Mutating a nanobody against an HPP family protein

The target is an HPP family protein from Pyxidicoccus: MQPIPQTRSIPGATPFDERPTERPAPNPCTVDEVMTRNVVTVPFDMPLQAVAELLLDCGISGAPVVDDAGRVLGLVSKTDLVRWQMDDGEDLDPRDVESGQSVEDATTAADVMTKGIVIVQAGTSLSEAAGVMARAGVHRVPVVDAAGMVVGLVTSMDFVRWVAGLP

The starting nanobody, numbered sequentially along its chain, is: QVQLVQSGGGLVQAGGSLRLSCAASVRLLGIKSIGWYRQAPGKQRELVADINYLGIINYADSGKGRFTISRDNAKNTVYLQMNRLKPEDTAVYYCHADLFVTPPEDAWGQGTQVTVSS

Here is the predicted structure of the unmutated complex.
Amino acid sequence: MQPIPQTRSIPGATPFDERPTERPAPNPCTVDEVMTRNVVTVPFDMPLQAVAELLLDCGISGAPVVDDAGRVLGLVSKTDLVRWQMDDGEDLDPRDVESGQSVEDATTAADVMTKGIVIVQAGTSLSEAAGVMARAGVHRVPVVDAAGMVVGLVTSMDFVRWVAGLP
Amino acid sequence: QVQLVQSGGGLVQAGGSLRLSCAASVRLLGIKSIGWYRQAPGKQRELVADINYLGIINYADSGKGRFTISRDNAKNTVYLQMNRLKPEDTAVYYCHADLFVTPPEDAWGQGTQVTVSS
């Protein structure tokens, strides 16, 4: 409703509004404003050792798994890797481990990822995304565009930071 | 954030050999692809060879059969062995890594000069 001040239309790089010390308005905001945009993604065919090293080197607990087109297939987390390692260790015959020739080349991100995950569309409001995450009991959701391509990742910590006024 | 530190290079006679090294600040298995580009004066930077997270190697035609890329995952280092060097191989060689990030990010080494005299 309020008309845009003429200072906002001044040609060049200067923004029409600056402001520094303002508190956020109580307006709805979207996942786009809190999501991680530089998303580490994992190809579906990535070997598990490489997945583990990627998560550790990037300092993250999990990442979306994507197909060749970049569409989300699931999520892989450190917990998925630990669970697989515990199950594999419990089921392994010592001779199979000793051989090193068990079908290890078939064990990939797709084999251990959590499937059927909840996603949200870009532009989803924070309240709607929080509701989705709470009902599904998940701590992270990929944000996708209309083509299903990953454009962001929202975590429970992103909401905590937003509530606290932290970046 | 990923740093690539190059070593090797220098001046060599035609027909000689050089080995270039590139040490990464992160584990190589966590890099989507890593390899080498080169740029001769007045030319565009071009791929020489790379190796991806699956171990698949791609060689450009200019060095195929003479150049070998390899990696040592324990040392986080990739190597380019260049044999039977020709004067047209003279260029600055850059280590390059593509990362697992959307939108795409990459990292470049500092560059090393390779000069092949006739």

All structures and binding effects described here are computed predictions, and none has been measured.

Problem: The first mutant combines Y53L, L54I and F100Y. The binder's Y53, in CDR2, lies against target P43, D45 and M46 and hydrogen-bonds to D45, while its L54 grazes target D45 and P47. F100, in CDR3, shares a backbone hydrogen bond with target T41 and rests on target P43, M46 and L54. How does this mutant fare?

Solution: It is predicted to be damaging. No reliable bound arrangement emerges, and the loss cannot be assigned to any one replacement.

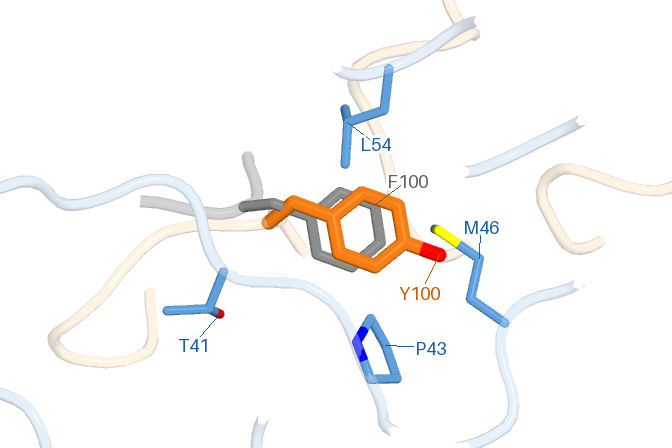
F100Y near target T41, P43, M46 and L54, with the old side chain gray, the new one orange and target residues blue. Only one of the repeated predictions is pictured each time, with dashes for its possible hydrogen bonds; the discussion ignores those that don't recur across predictions.

Problem: What if F100E puts a carboxylate where the ring meets target P43, M46 and L54?

Solution: The prediction is that this is damaging. The binder's placement becomes uncertain, plausibly because burying a charge against nonpolar side chains is costly.

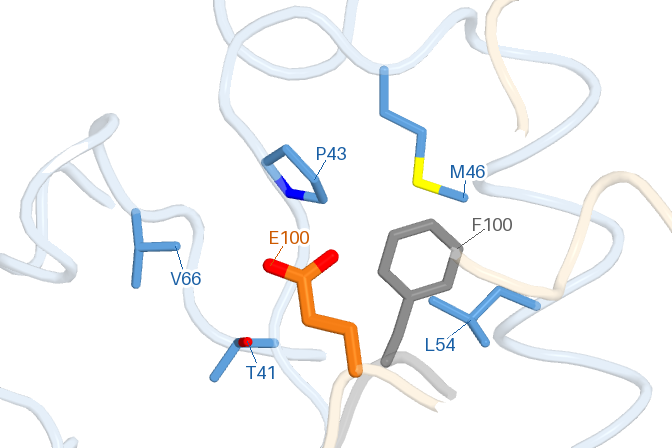
F100E overlaid on the earlier pose, with target T41, P43, M46 and L54.

Problem: Binder L54 only skims target D45 and P47. Does L54I matter on its own?

Solution: It is predicted to be damaging, and the complex cannot be modelled with confidence. Such light contacts do not explain the loss, though branching nearer the backbone might disturb CDR2.

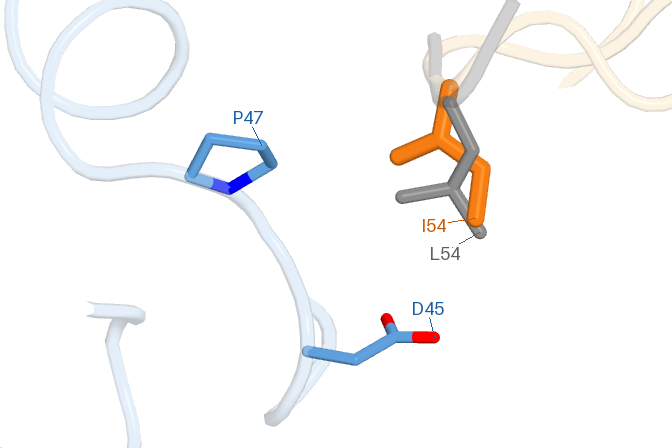
Binder L54I beside target D45 and P47.

Problem: P103, in CDR3, brushes target R37 and N38. What does the larger side chain of P103Y do?

Solution: A damaging effect is predicted, with no dependable pose. Proline restricts the backbone, so the loop may lose a useful shape, or tyrosine may simply fit poorly.

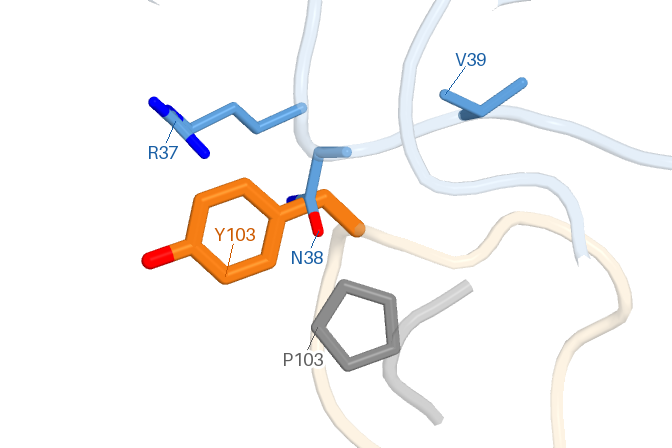
P103Y overlaid on the earlier pose, with target R37, N38 and V39.

Problem: Y53S keeps a hydroxyl but removes the ring lying across target P43, D45 and M46. What follows?

Solution: This mutant is predicted to be damaging. Its contacts are uncertain, but serine is probably too short to cover that surface while reaching D45.

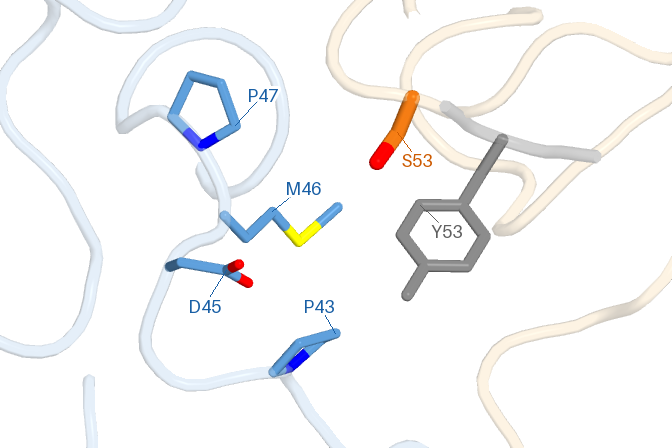
Y53S with target P43, D45, M46 and P47.

Problem: E105, in CDR3, makes marginal contact with target N38. What happens when E105Q exchanges its acid for an amide?

Solution: The replacement is predicted to be advantageous and enters the running best. Q105 hydrogen-bonds to N38. An amide can donate as well as accept hydrogen bonds, which likely makes it a better partner for asparagine.

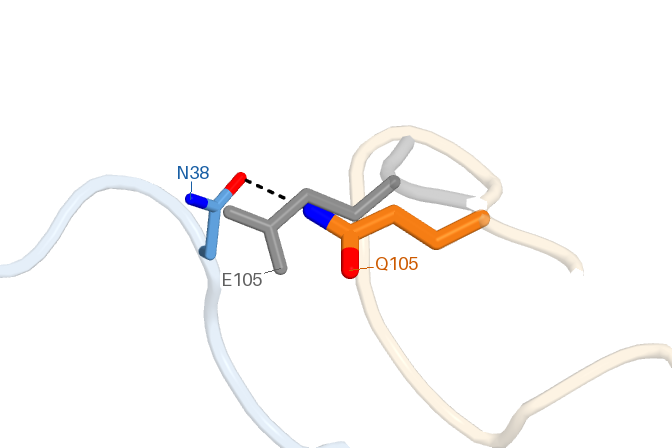
E105Q next to target N38.

Problem: Y53N puts an amide in place of the tyrosine that covers target P43 and M46 and bonds to D45. How does it compare with the running best?

Solution: It is predicted to be severely damaging, leaving no trustworthy model of the complex. A small polar group presumably cannot replace the ring's broad contact.

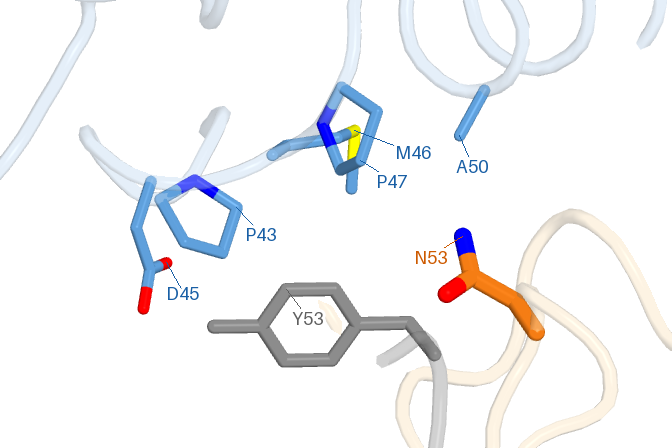
Y53N among target P43, D45, M46, P47 and A50.

Problem: R27, in CDR1, contacts target E53 and D57, holding D57 through a salt bridge and a backbone hydrogen bond. Binder L54 lightly meets target D45, P47 and V103, and T102, in CDR3, pairs its backbone with target V39. What comes of R27Y, L54I and T102N together?

Solution: The combination is predicted to be strongly damaging, and its binding mode is unresolved. Losing the salt bridge may contribute, as may the already unfavorable L54I, but their shares are unknown.

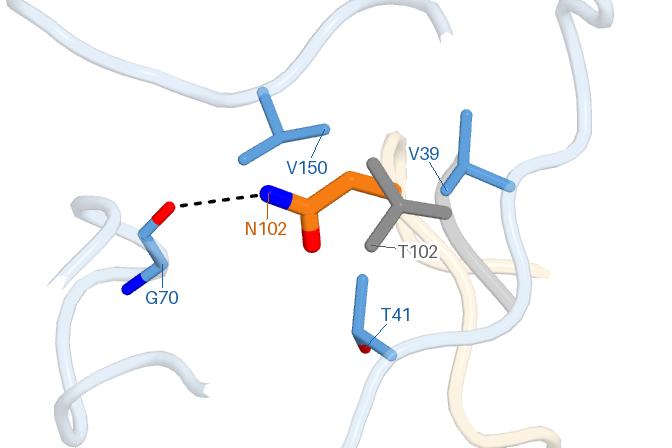
T102N with target V39, T41, G70 and V150.

Problem: L29, in CDR1, sits against target A50, E53 and V97. F100 occupies the nonpolar patch by target T41, and P103 borders target R37 and N38. What do L29Y, F100Y and P103N do jointly?

Solution: They are predicted to be highly damaging. No convincing pose is found. Added bulk or a looser CDR3 could be responsible, but none of these replacements is tested alone.

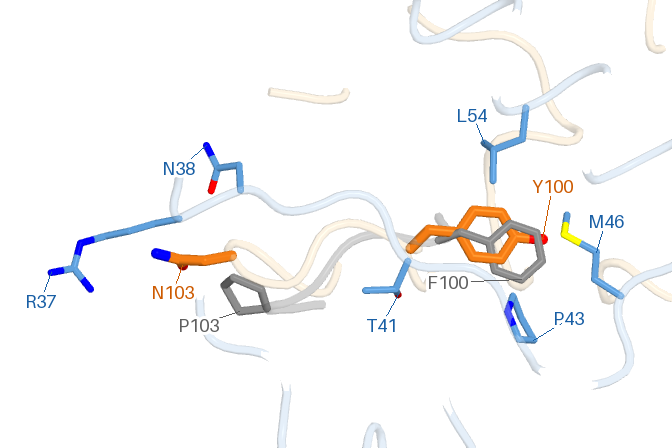
F100Y and P103N with target R37, N38, T41, P43, M46 and L54.

Problem: L54V shortens the binder leucine at the edge of target D45, P47 and V103. What is the effect?

Solution: The prediction calls it damaging, and the binder's position is unclear. Valine and isoleucine both branch at the beta carbon, which suggests that this site dislikes that shape.

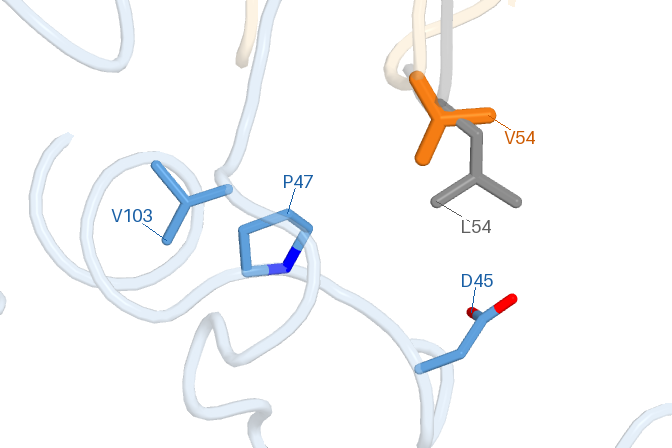
Binder L54V near target D45, P47 and V103.

Problem: G30, in CDR1, scarcely reaches target L54. How does G30R, which adds a long, positive side chain, perform?

Solution: It is predicted to be strongly advantageous and joins E105Q in the running best. R30 lies along target D57 and C58 and forms a salt bridge with D57, the likely source of the gain. Other contacts shift too: binder L29 now meets target D57, binder L54 settles on target P47, and binder V101 reaches target V39. R27 keeps its salt bridge but gives up its packing and backbone hydrogen bond.

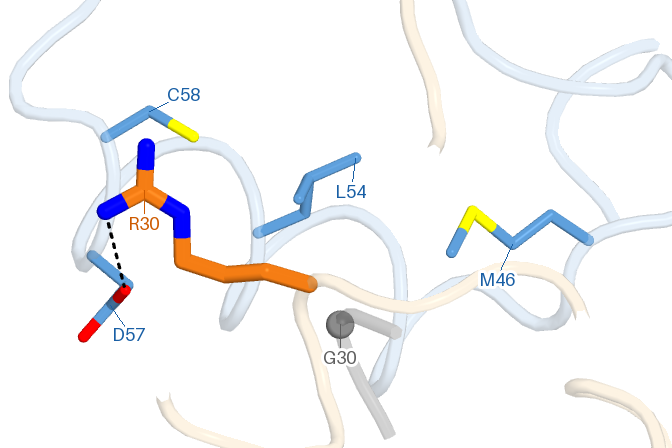
G30R with target M46, L54, D57 and C58.

Problem: Binder R27 and R30 now both form salt bridges with target D57. What does R27N change?

Solution: This replacement is predicted to be damaging. N27 hardly reaches D57, so the second positive charge appears to be useful even with R30 present.

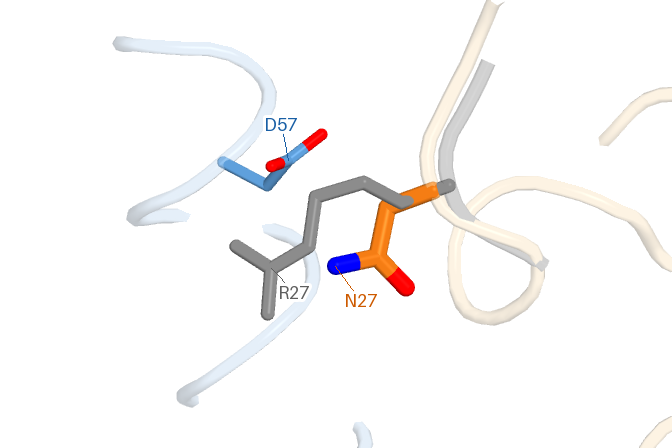
R27N beside target D57.

Problem: In the running best, T102 pairs with the backbone of target V39, contacts target T41 and V150, and hydrogen-bonds to the V150 backbone. How does T102Q fare?

Solution: A damaging result is predicted. Q102 retains the pairing and packing but lacks the bond to V150, which threonine's short, hydroxyl-bearing side chain seems better placed to make.

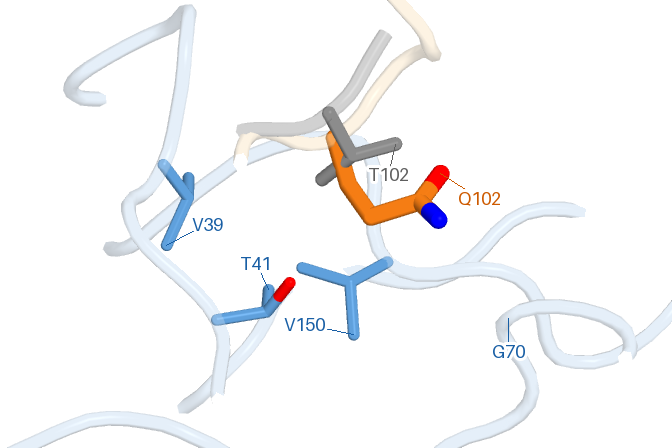
T102Q among target V39, T41, G70 and V150.

Problem: F100M substitutes a flexible nonpolar chain for the ring on target P43, M46 and L54. What would you expect?

Solution: It is predicted to be tolerated, with essentially no change, and the running best keeps F100. M100 preserves the backbone bond to target T41 and contact with P43 and M46. It misses target L54, and binder L29 loses target D57. Aromaticity therefore seems dispensable here.

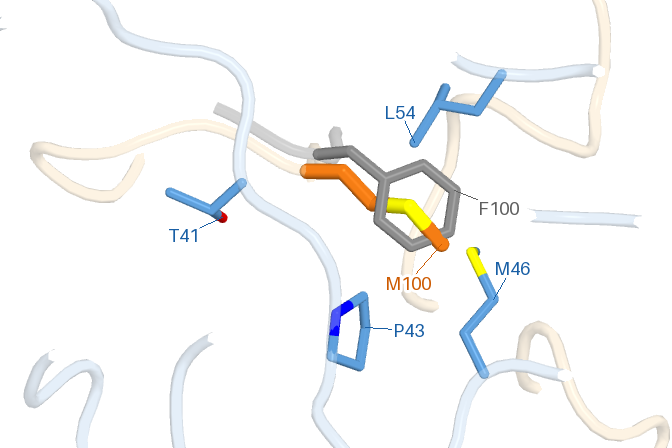
F100M against target T41, P43, M46 and L54.

Problem: Binder L29 now nestles against target E53, L54 and D57. What does L29K do beside these two acids?

Solution: It is predicted to be damaging. K29 gains a salt bridge with E53 and still contacts D57, but no longer rests on target L54. The ion pair apparently fails to repay the lost hydrophobic contact.

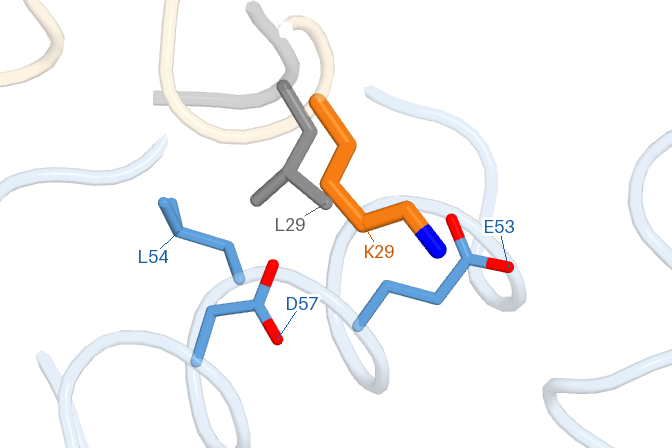
L29K with target E53, L54 and D57.

Problem: Y53R offers a positive charge where tyrosine bonds to target D45 and covers P43 and M46. How does that trade turn out?

Solution: It is predicted to be very damaging, with no reliable placement. Together with the serine and asparagine results, this suggests that the ring's fit matters more than a potential polar partner for D45.

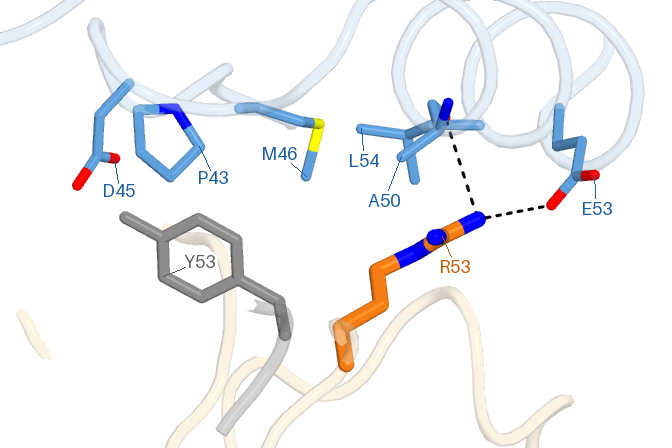
Y53R near target P43, D45, M46, A50, E53 and L54.

Problem: F100 covers target P43, M46 and L54 and bonds to T41, T102 bonds to target V39 and V150, and P104 has no persistent target contact. What results from F100L, T102Q and P104R together in CDR3?

Solution: The mutant is predicted to be advantageous, and all three replacements are kept. L100 retains the T41 backbone bond and P43 contact, Q102 retains the V39 backbone bond and lies against T41 and V150, and R104 finds no lasting partner. These contacts do not explain the gain. Since T102Q alone is unfavorable, the benefit presumably comes from F100L, P104R or the combination.

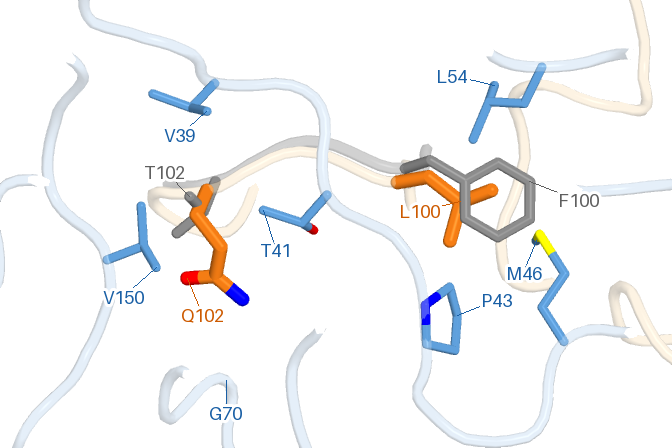
F100L and T102Q with target V39, T41, P43, M46, L54 and V150.

The overall best design carries G30R, F100L, T102Q, P104R and E105Q. It has a confidently modelled interface and is predicted to be far better than the start: QVQLVQSGGGLVQAGGSLRLSCAASVRLLRIKSIGWYRQAPGKQRELVADINYLGIINYADSGKGRFTISRDNAKNTVYLQMNRLKPEDTAVYYCHADLLVQPRQDAWGQGTQVTVSS

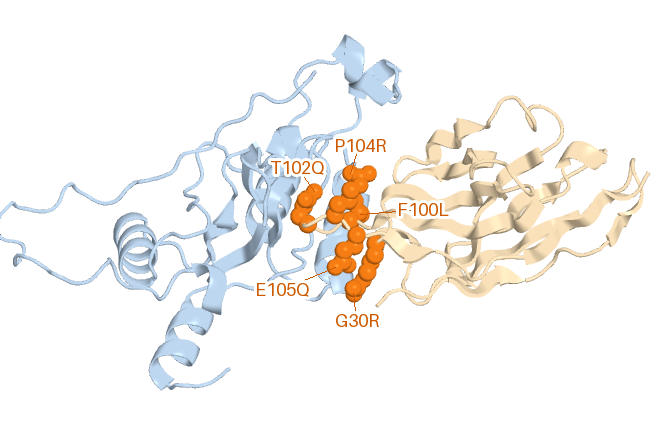
The final complex, with the target pale blue, the binder pale orange and side chains that differ from the start as orange spheres.

Against this target, the predictions favor arginines at binder positions 27 and 30 to engage target D57, with leucine at 29 to contact target L54. In CDR2 they favor tyrosine at 53, spanning target P43, D45 and M46, and leucine at 54, beside target P47. In CDR3 they favor backbone bonds from positions 100 and 102 to target T41 and V39, a nonpolar side chain at 100, and glutamine at 105 for target N38. Glutamine at 102 is supported only alongside binder L100 and R104.

The predictions argue against small polar residues or arginine at binder position 53, beta-branched residues at 54, asparagine at 27, lysine at 29, glutamate at 100 and tyrosine at 103. Added charge is favored where it reaches a target acid without displacing a useful nonpolar contact.